# A minibinder against the strand edge of GspM

Target, type II secretion system protein GspM from Nitrobacteraceae: MEGATITIAGAALLQRASAAVTKFGGNVLSSQVDLQGSQKKAGFVTIIVSFEIPQTGLQQLLYDIEAGMPLLFVDQLIVQTPAGFGAPGEGKLRILLTISGQWRGAK

Starting design, a 71-residue minibinder: PIRYVYRYPNFEVEVVDEGEEPDVEQTILILRVIQSILRFLLRMAEDEELREDIEDDLAFVERQLEVFENQ

The two are predicted to dock like this:
Amino acid sequence: MEGATITIAGAALLQRASAAVTKFGGNVLSSQVDLQGSQKKAGFVTIIVSFEIPQTGLQQLLYDIEAGMPLLFVDQLIVQTPAGFGAPGEGKLRILLTISGQWRGAK
Amino acid sequence: PIRYVYRYPNFEVEVVDEGEEPDVEQTILILRVIQSILRFLLRMAEDEELREDIEDDLAFVERQLEVFENQ
């Protein structure tokens, strides 16, 4: 059972990540807080976000993460390049991003 | 599908292309995506050994980009 502070931290991180995706021209396809106990060690909260974003948007997003969220760790990044010639949604990457954040409310 | 996997102690990157054999244009796209990610990881890495590993992978990617962009 997680406390209210970790739930609040997870929601804030999701909102922050989703806003960043949208800011740089992406669309969030799904997002979730990983509430499983083994990944919440030492006051960390983990989220998983699936989204589409143009390649240039990805570069901007990565820079924004580095500059704006100093207690944030990127655990995994899976990128699907668009299908070749004639593919729908051309120029957009499909991304699965797993981010962990340390939150200060932990005891 | 072709998978380009970069594994580091606390981070994993996977770039997946649906085609069996990407053409030159698609290959350049894949390499530029990988380059962007590795540059990001290098900026965040503090450990000397990790930085060296990322720098080696980045150098290979940049050499490949030069080859394909000069075709």
């Amino acid at each position: 059972m997680e406390g209210a502070t970790i739930t609040i931290a997870g929601a804030a991180l999701l909102q922050r990540a989703s806003a960043a995706v949208t800011k740089f021209g992406g669309n969030v396809l799904s997002s979730q807080v990983d509430l499983q106990g083994s990944q919440k060690k030492a006051g960390f909260v983990t989220i998983i976000v699936s989204f589409e974003i143009p390649q240039t948007g990805l570069q901007q997003l990565l820079y924004d993460i580095e500059a704006g969220m100093p207690l944030l760790f990127v655990d995994q990044l899976i990128v699907q390049t668009p299908a070749g010639f004639g593919a729908p949604g051309e120029g957009k990457l499909r991304i699965l991003l797993t981010i962990s954040g340390q939150w200060r409310g932990a005891k | 599908p072709i998978r380009y996997v970069y594994r580091y102690p606390n981070f994993e990157v996977e770039v997946v292309d649906e085609g069996e054999e990407p053409d030159v244009e698609q290959t350049i796209l894949i390499l530029r995506v990988i380059q962007s990610i590795l540059r990001f990881l290098l900026r965040m890495a503090e450990d000397e050994e990790l930085r060296e590993d990322i720098e080696d992978d980045l150098a290979f990617v940049e050499r490949q980009l030069e080859v394909f962009e000069n075709q």

The site centred on a target strand, Val74 to Gln80, followed by Thr81 and a short helical turn. In the starting design, binder strand 2 paired with this edge through backbone hydrogen bonds from Glu12, Glu14 and Val16. Binder helix 1 lay against the target's Leu77, Val79 and Leu93 and reached the target helix bearing Leu62 and Glu66.

All structures and binding effects described here were computed, and none was measured. Each design was made from the best one so far, called the parent.

## Strand 2 near target Asp75

Relative to the parent, F11E was predicted to bind far worse. Binder Phe11 had rested against target Asp75, and with glutamate the complex could not be modelled reliably. The change removed an aromatic surface and would have put like charges side by side, either of which could account for the loss.

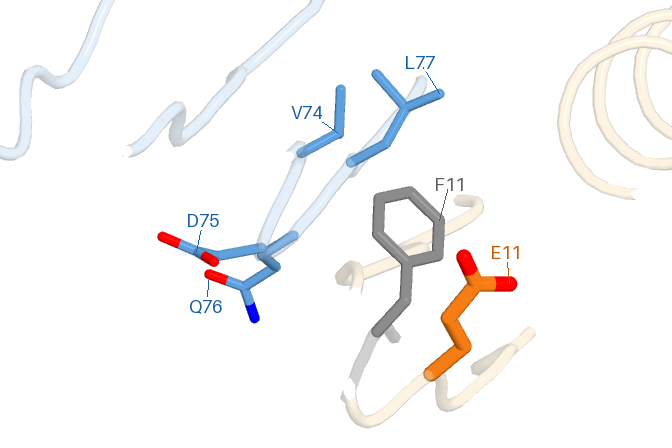
F11E laid onto the parent's pose, with the old side chain in gray, the new one in orange and target residues Val74 to Leu77 in blue. In every panel, a dashed line is a polar contact in that particular model; some don't hold up in repeat predictions, and the text doesn't count them.

## The two ends of helix 1

The Q26F variant, modelled with the target, seemed a much weaker binder. Binder Gln26 had hydrogen-bonded to the backbone of target Pro82. A phenyl ring cannot make that bond, and no dependable binding arrangement emerged.

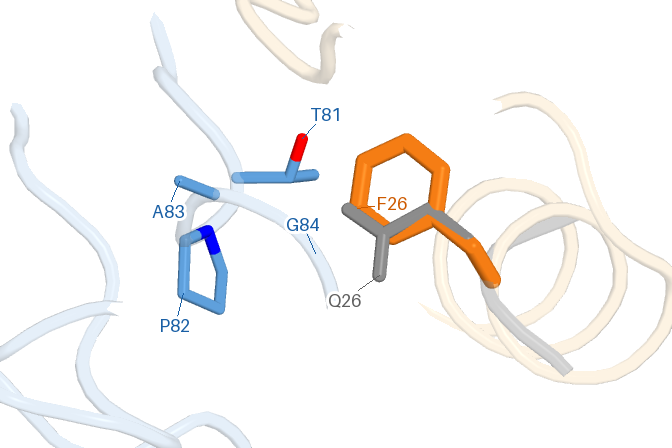
Q26F laid onto the parent's pose, beside target Thr81 to Gly84.

Versus the parent, Q26E bound worse in the prediction. The bond to target Pro82 disappeared, and the glutamate found no lasting partner. It has nearly the shape of glutamine but cannot donate a hydrogen bond to a backbone carbonyl, which suggested that the amide itself mattered.

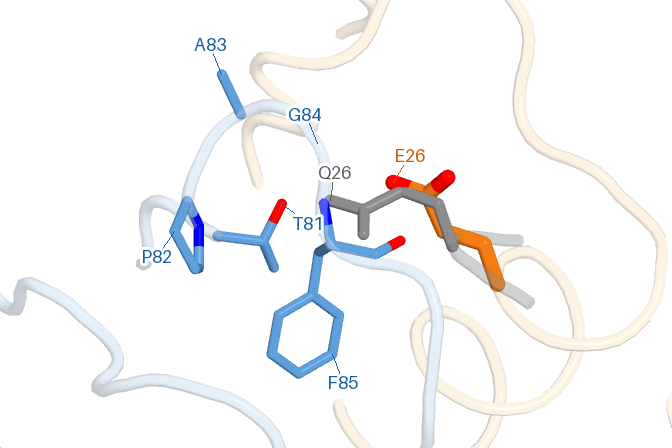
Q26E with target Thr81 to Phe85.

The Q26M variant was expected to bind less avidly than the parent. Methionine lay against target Thr81 instead of bonding to Pro82. Binder Asp17, Leu29 and Phe40 also lost their respective contacts with target Thr81, Pro82 and Glu66. Nonpolar contact apparently did not replace the polar link.

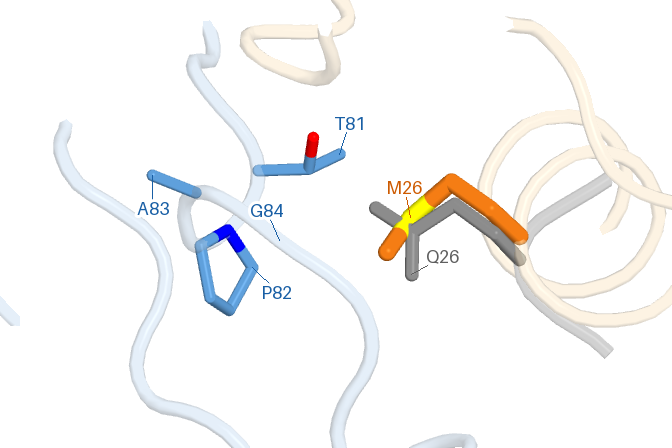
Q26M with target Thr81 to Gly84.

Relative to the parent, F40Y was predicted to bind about the same. At the other end of binder helix 1, tyrosine met target Leu62, Ile65, Glu66 and Val74 just as phenylalanine had, and its hydroxyl gained no hydrogen bond. Binder Phe11 and Ser36 lost their packing against target Asp75 and Gln59, respectively. The change was not kept.

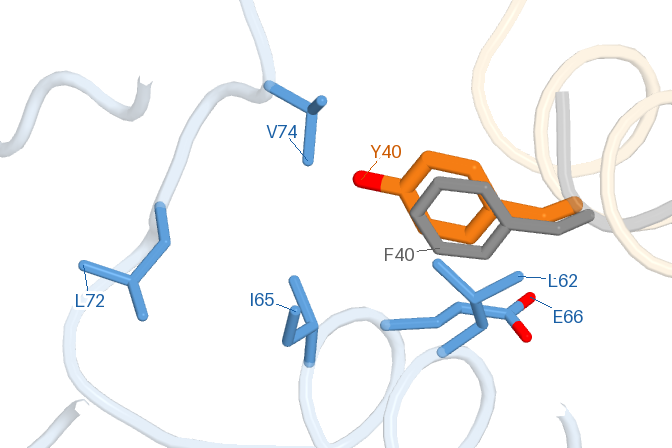
F40Y among target Leu62, Ile65, Glu66, Leu72 and Val74.

Modelled with the target, Q26Y appeared to be a far weaker binder. No trustworthy pose remained once binder Gln26, with its bond to target Pro82, was replaced. Tyrosine can donate a hydrogen bond, but its rigid ring probably held the donor in an unsuitable place.

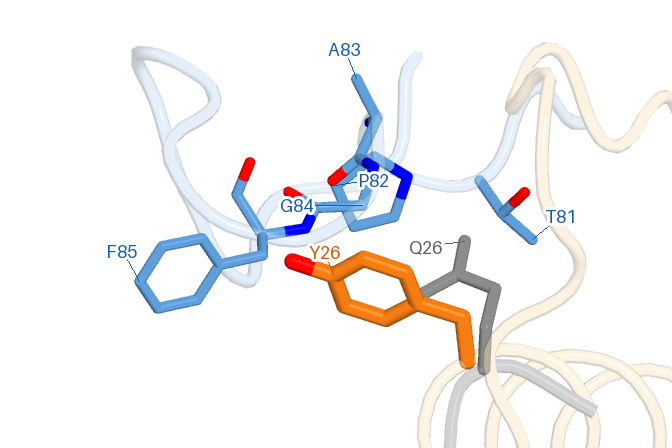
Q26Y laid onto the parent's pose, beside target Thr81 to Phe85.

## The nonpolar face around target Leu77 and Leu62

Versus the parent, V13L bound better in the prediction. Valine on binder strand 2 had only grazed target Leu77, whereas leucine, reaching one carbon farther, settled against it and plausibly filled a gap beside the paired backbones. Binder Glu18 gained packing and a backbone hydrogen bond with target Thr81, and binder Leu29 moved from target Pro82 to Phe85. Binder Asp17 lost its bond to target Thr81, and binder Val33 left target Val79. V13L was carried forward.

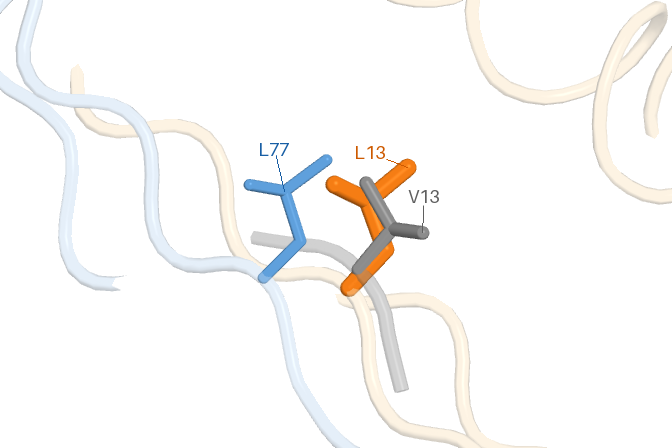
V13L with target Leu77.

The F40W variant was expected to bind more avidly than its V13L parent. There, binder Phe40 had contacted target Leu62 and Val74. Tryptophan kept both, extended to target Tyr63 and Glu66, and hydrogen-bonded to the Leu62 backbone. The indole seemed to offer both a broader surface and a well-placed donor, making a bond that tyrosine had not. F40W joined the parent.

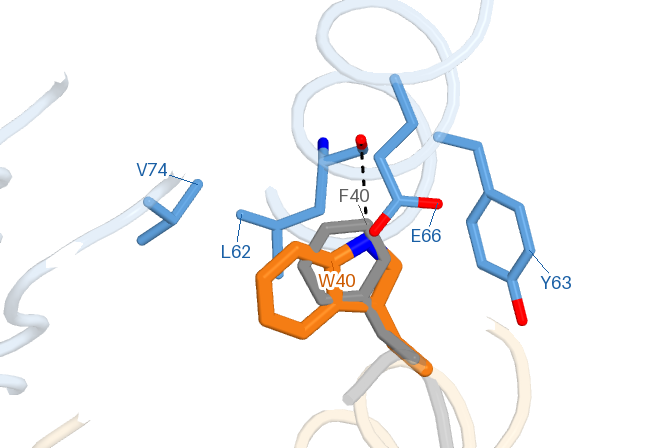
F40W among target Leu62, Tyr63, Glu66 and Val74.

## Helix 1 near target Thr81

Relative to the parent, now V13L+F40W, Q26V was predicted to bind far worse. Binder Gln26 had bonded to target Thr81 and the Pro82 backbone, while the short, nonpolar valine held no consistent contact. Binder Trp40 and Arg43 also came away from target Tyr63, suggesting that glutamine helped seat the whole helix.

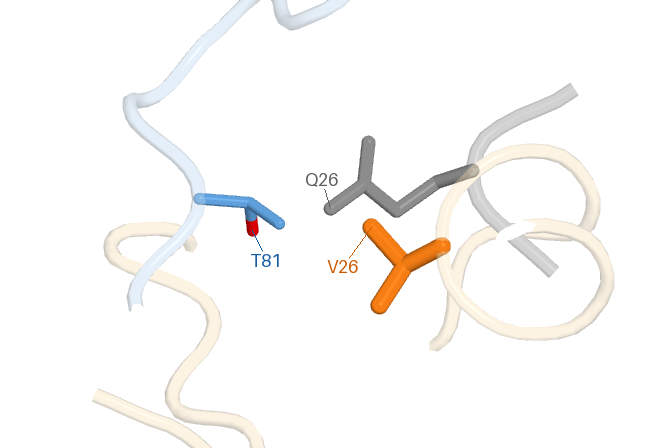
Q26V near target Thr81, with the parent laid onto the variant's pose.

## Side chains along the paired strands

The L13Y variant, modelled in the complex, seemed a much weaker binder. Tyrosine still touched target Leu77, but binder Glu12 lost its backbone bonds to target Asp75 and Leu77 and its bond to Gln76. The bulky ring probably pried the strands apart. New contacts from binder Asp17 to target Thr81, and from binder Leu29 and Ser36 to target Gln55, did not compensate.

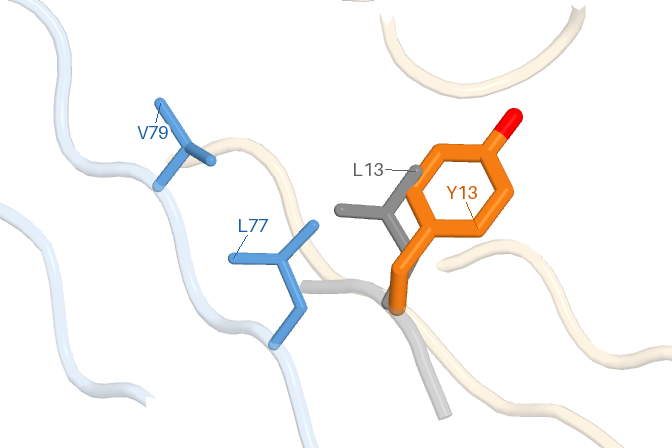
L13Y with target Leu77 and Val79.

Versus the parent, V15A was computed to bind far worse. Binder Val15 had sat against target Val79, and the alanine variant could not be placed with confidence. Trimming the side chain to a methyl group likely left a hollow in the nonpolar seam between the strands.

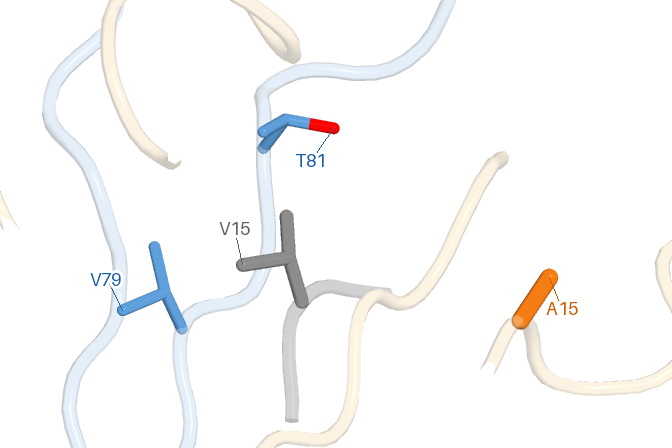
V15A laid onto the parent's pose, beside target Val79 and Thr81.

The L13R variant was expected to bind much less avidly than the parent. It gave no reliable complex. Arginine would have brought a long, charged side chain to where binder Leu13 met target Leu77, presumably at a high cost for burying the charge.

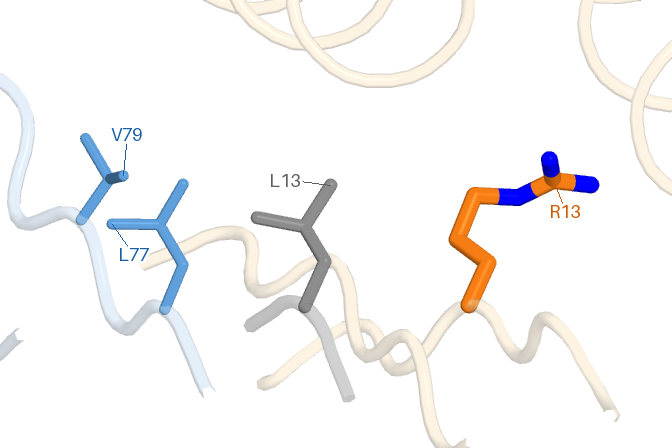
L13R laid onto the parent's pose, beside target Leu77 and Val79.

Relative to the parent, F11L was predicted to bind far worse. Binder Phe11 by now spanned target Val74, Gln76 and Leu77, but leucine reached only Val74. Binder Glu12 lost its bond to target Gln76, and binder Trp40 left target Tyr63, while binder Ser36, Arg43 and Met44 found new contacts. Hydrophobicity alone seemed insufficient without the breadth of the ring.

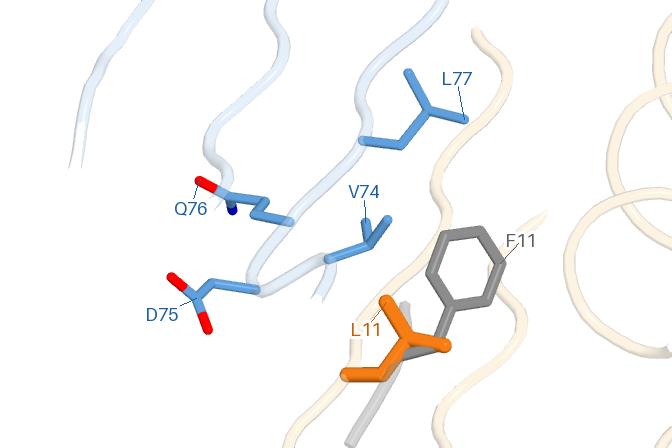
F11L with target Val74 to Leu77.

Modelled with the target, L13E looked a far weaker binder. Leucine's packing against target Leu77 gave way to an uncertain pose. With both charges now having fared badly at binder position 13, the likeliest reading was that its surroundings called for a nonpolar side chain.

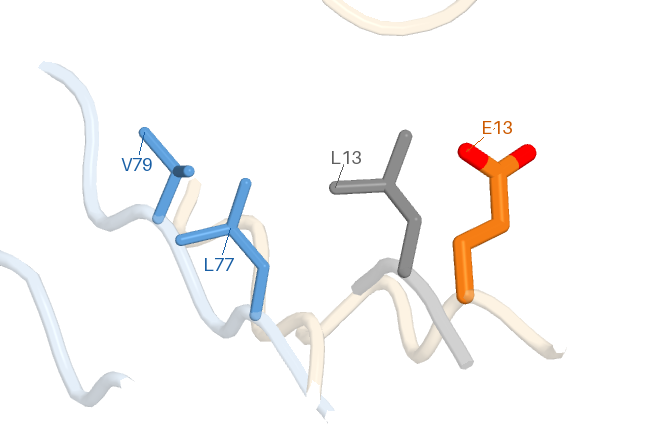
L13E laid onto the parent's pose, beside target Leu77 and Val79.

## Strand 2 and its adjoining loop

Versus the parent, E18T bound about equally well in the prediction. Glu18, in the binder loop, had hydrogen-bonded to target Gln80 and leaned on Ala83. Threonine bonded to the backbone of target Thr81 instead, apparently an even trade. The parent kept glutamate.

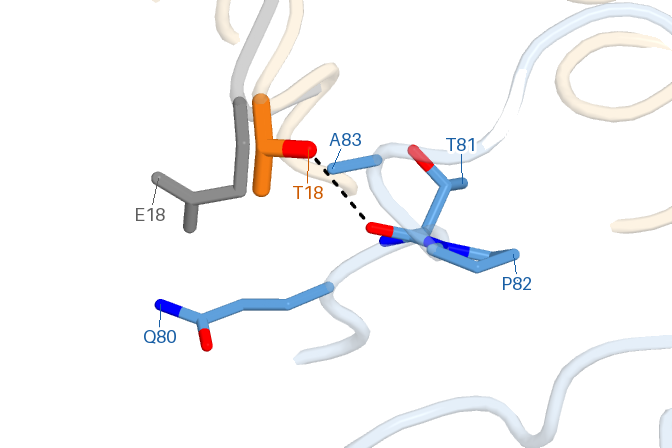
E18T with target Gln80 to Ala83.

The D17I variant was expected to bind about as well as the parent. Aspartate and isoleucine alike only brushed target Thr81, although binder Ser36 gained a bond to target Gln59. So marginal a contact may explain why this end of strand 2 tolerated such different chemistry. The change was not retained.

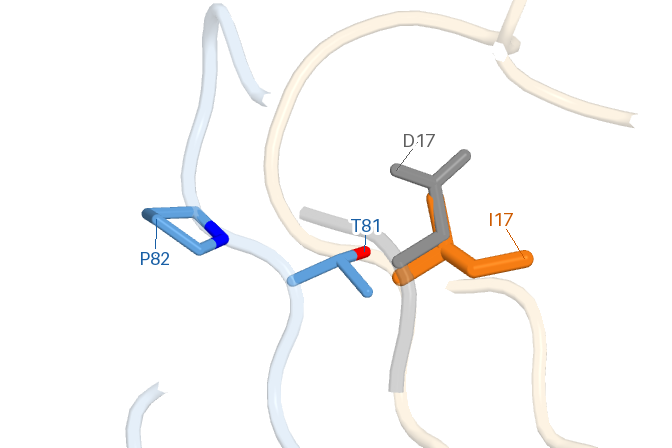
D17I with target Thr81 and Pro82.

Relative to the parent, the reversion L13V was predicted to bind far worse. Valine still contacted target Leu77, and binder Asp17 regained its bond to target Thr81. However, binder Phe11 lost target Val74 and Leu77, and binder Val33 lost target Gln55. Leucine's extra reach may therefore have supported neighbouring contacts as well as its own.

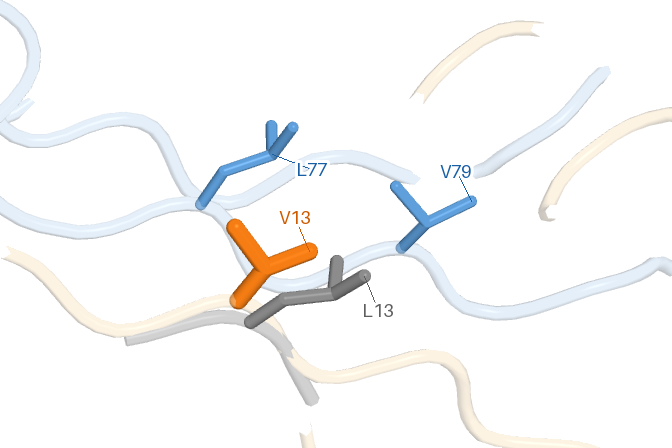
L13V with target Leu77 and Val79.

The E18D variant, modelled in the complex, seemed a stronger binder. Aspartate kept the hydrogen bond to target Gln80 and lay against Gly84 instead of Ala83. Binder Asp17 bonded to target Thr81 again, while binder Val16 lost its packing against target Gln80. The shorter side chain may have let the loop sit more snugly without giving up its polar partner. E18D was carried forward.

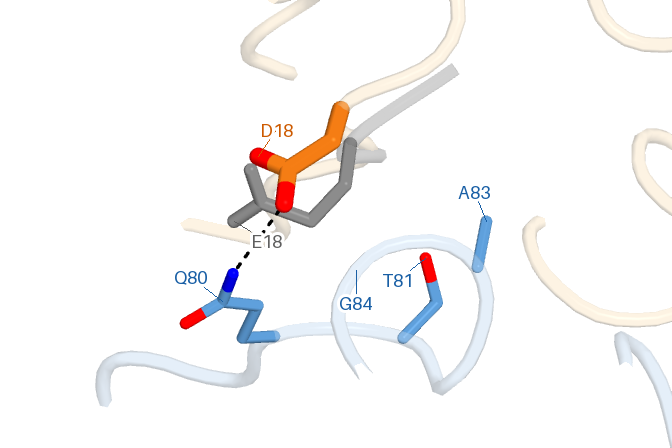
E18D with target Gln80, Thr81, Ala83 and Gly84.

## Helix 1 beside the target's short helical turn

Versus this new parent, Q26E was computed to bind far worse. Binder Gln26 had hydrogen-bonded to target Thr81, whereas glutamate merely skimmed Gly84. Added packing between binder Val15 and target Val79 did not offset this. As in the starting design, losing the amide donor was a plausible cause.

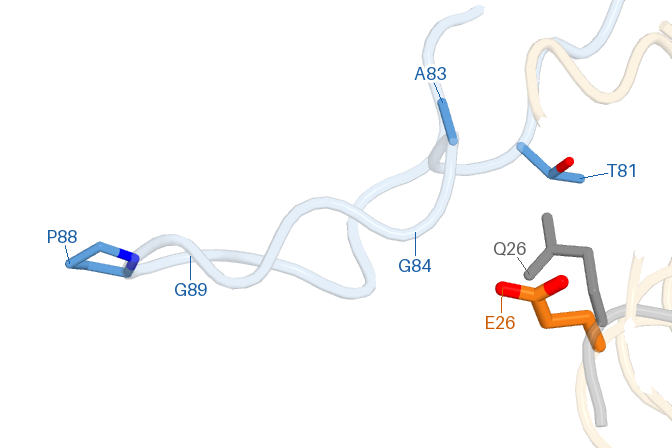
Q26E with target Thr81, Ala83, Gly84, Pro88 and Gly89.

## The whole interface

The best design was V13L+E18D+F40W. It was predicted to bind far better than the starting design, and its interface was modelled with confidence.

Final sequence: PIRYVYRYPNFELEVVDDGEEPDVEQTILILRVIQSILRWLLRMAEDEELREDIEDDLAFVERQLEVFENQ

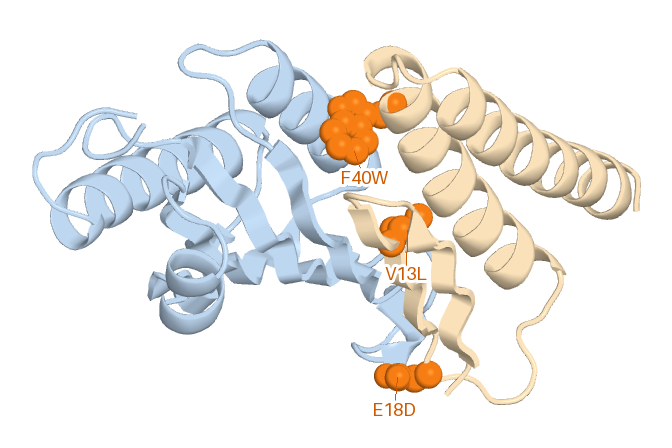
The final complex, with the target in pale blue, the binder in pale orange and the side chains of V13L+E18D+F40W as orange spheres.

The predictions favored a binder that paired with the target's strand edge through the backbone of positions 12, 14 and 16, backed by closely fitted nonpolar side chains. On the binder, that meant an aromatic ring at 11 over target Val74 and Leu77, leucine at 13 against target Leu77, and valine rather than alanine at 15 near target Val79.

On binder helix 1, they favored glutamine at 26, bonding to target Thr81 or Pro82, and tryptophan at 40, packing broadly and bonding to the backbone of target Leu62. Binder Leu29, Val33 and Ile37 supplied nonpolar contact between them but were never varied. Aspartate did best at binder position 18, while position 17 accepted either aspartate or isoleucine.

The predictions argued against glutamate or leucine at binder position 11, against a charge, tyrosine or the shorter valine at 13, and against every replacement tried for Gln26.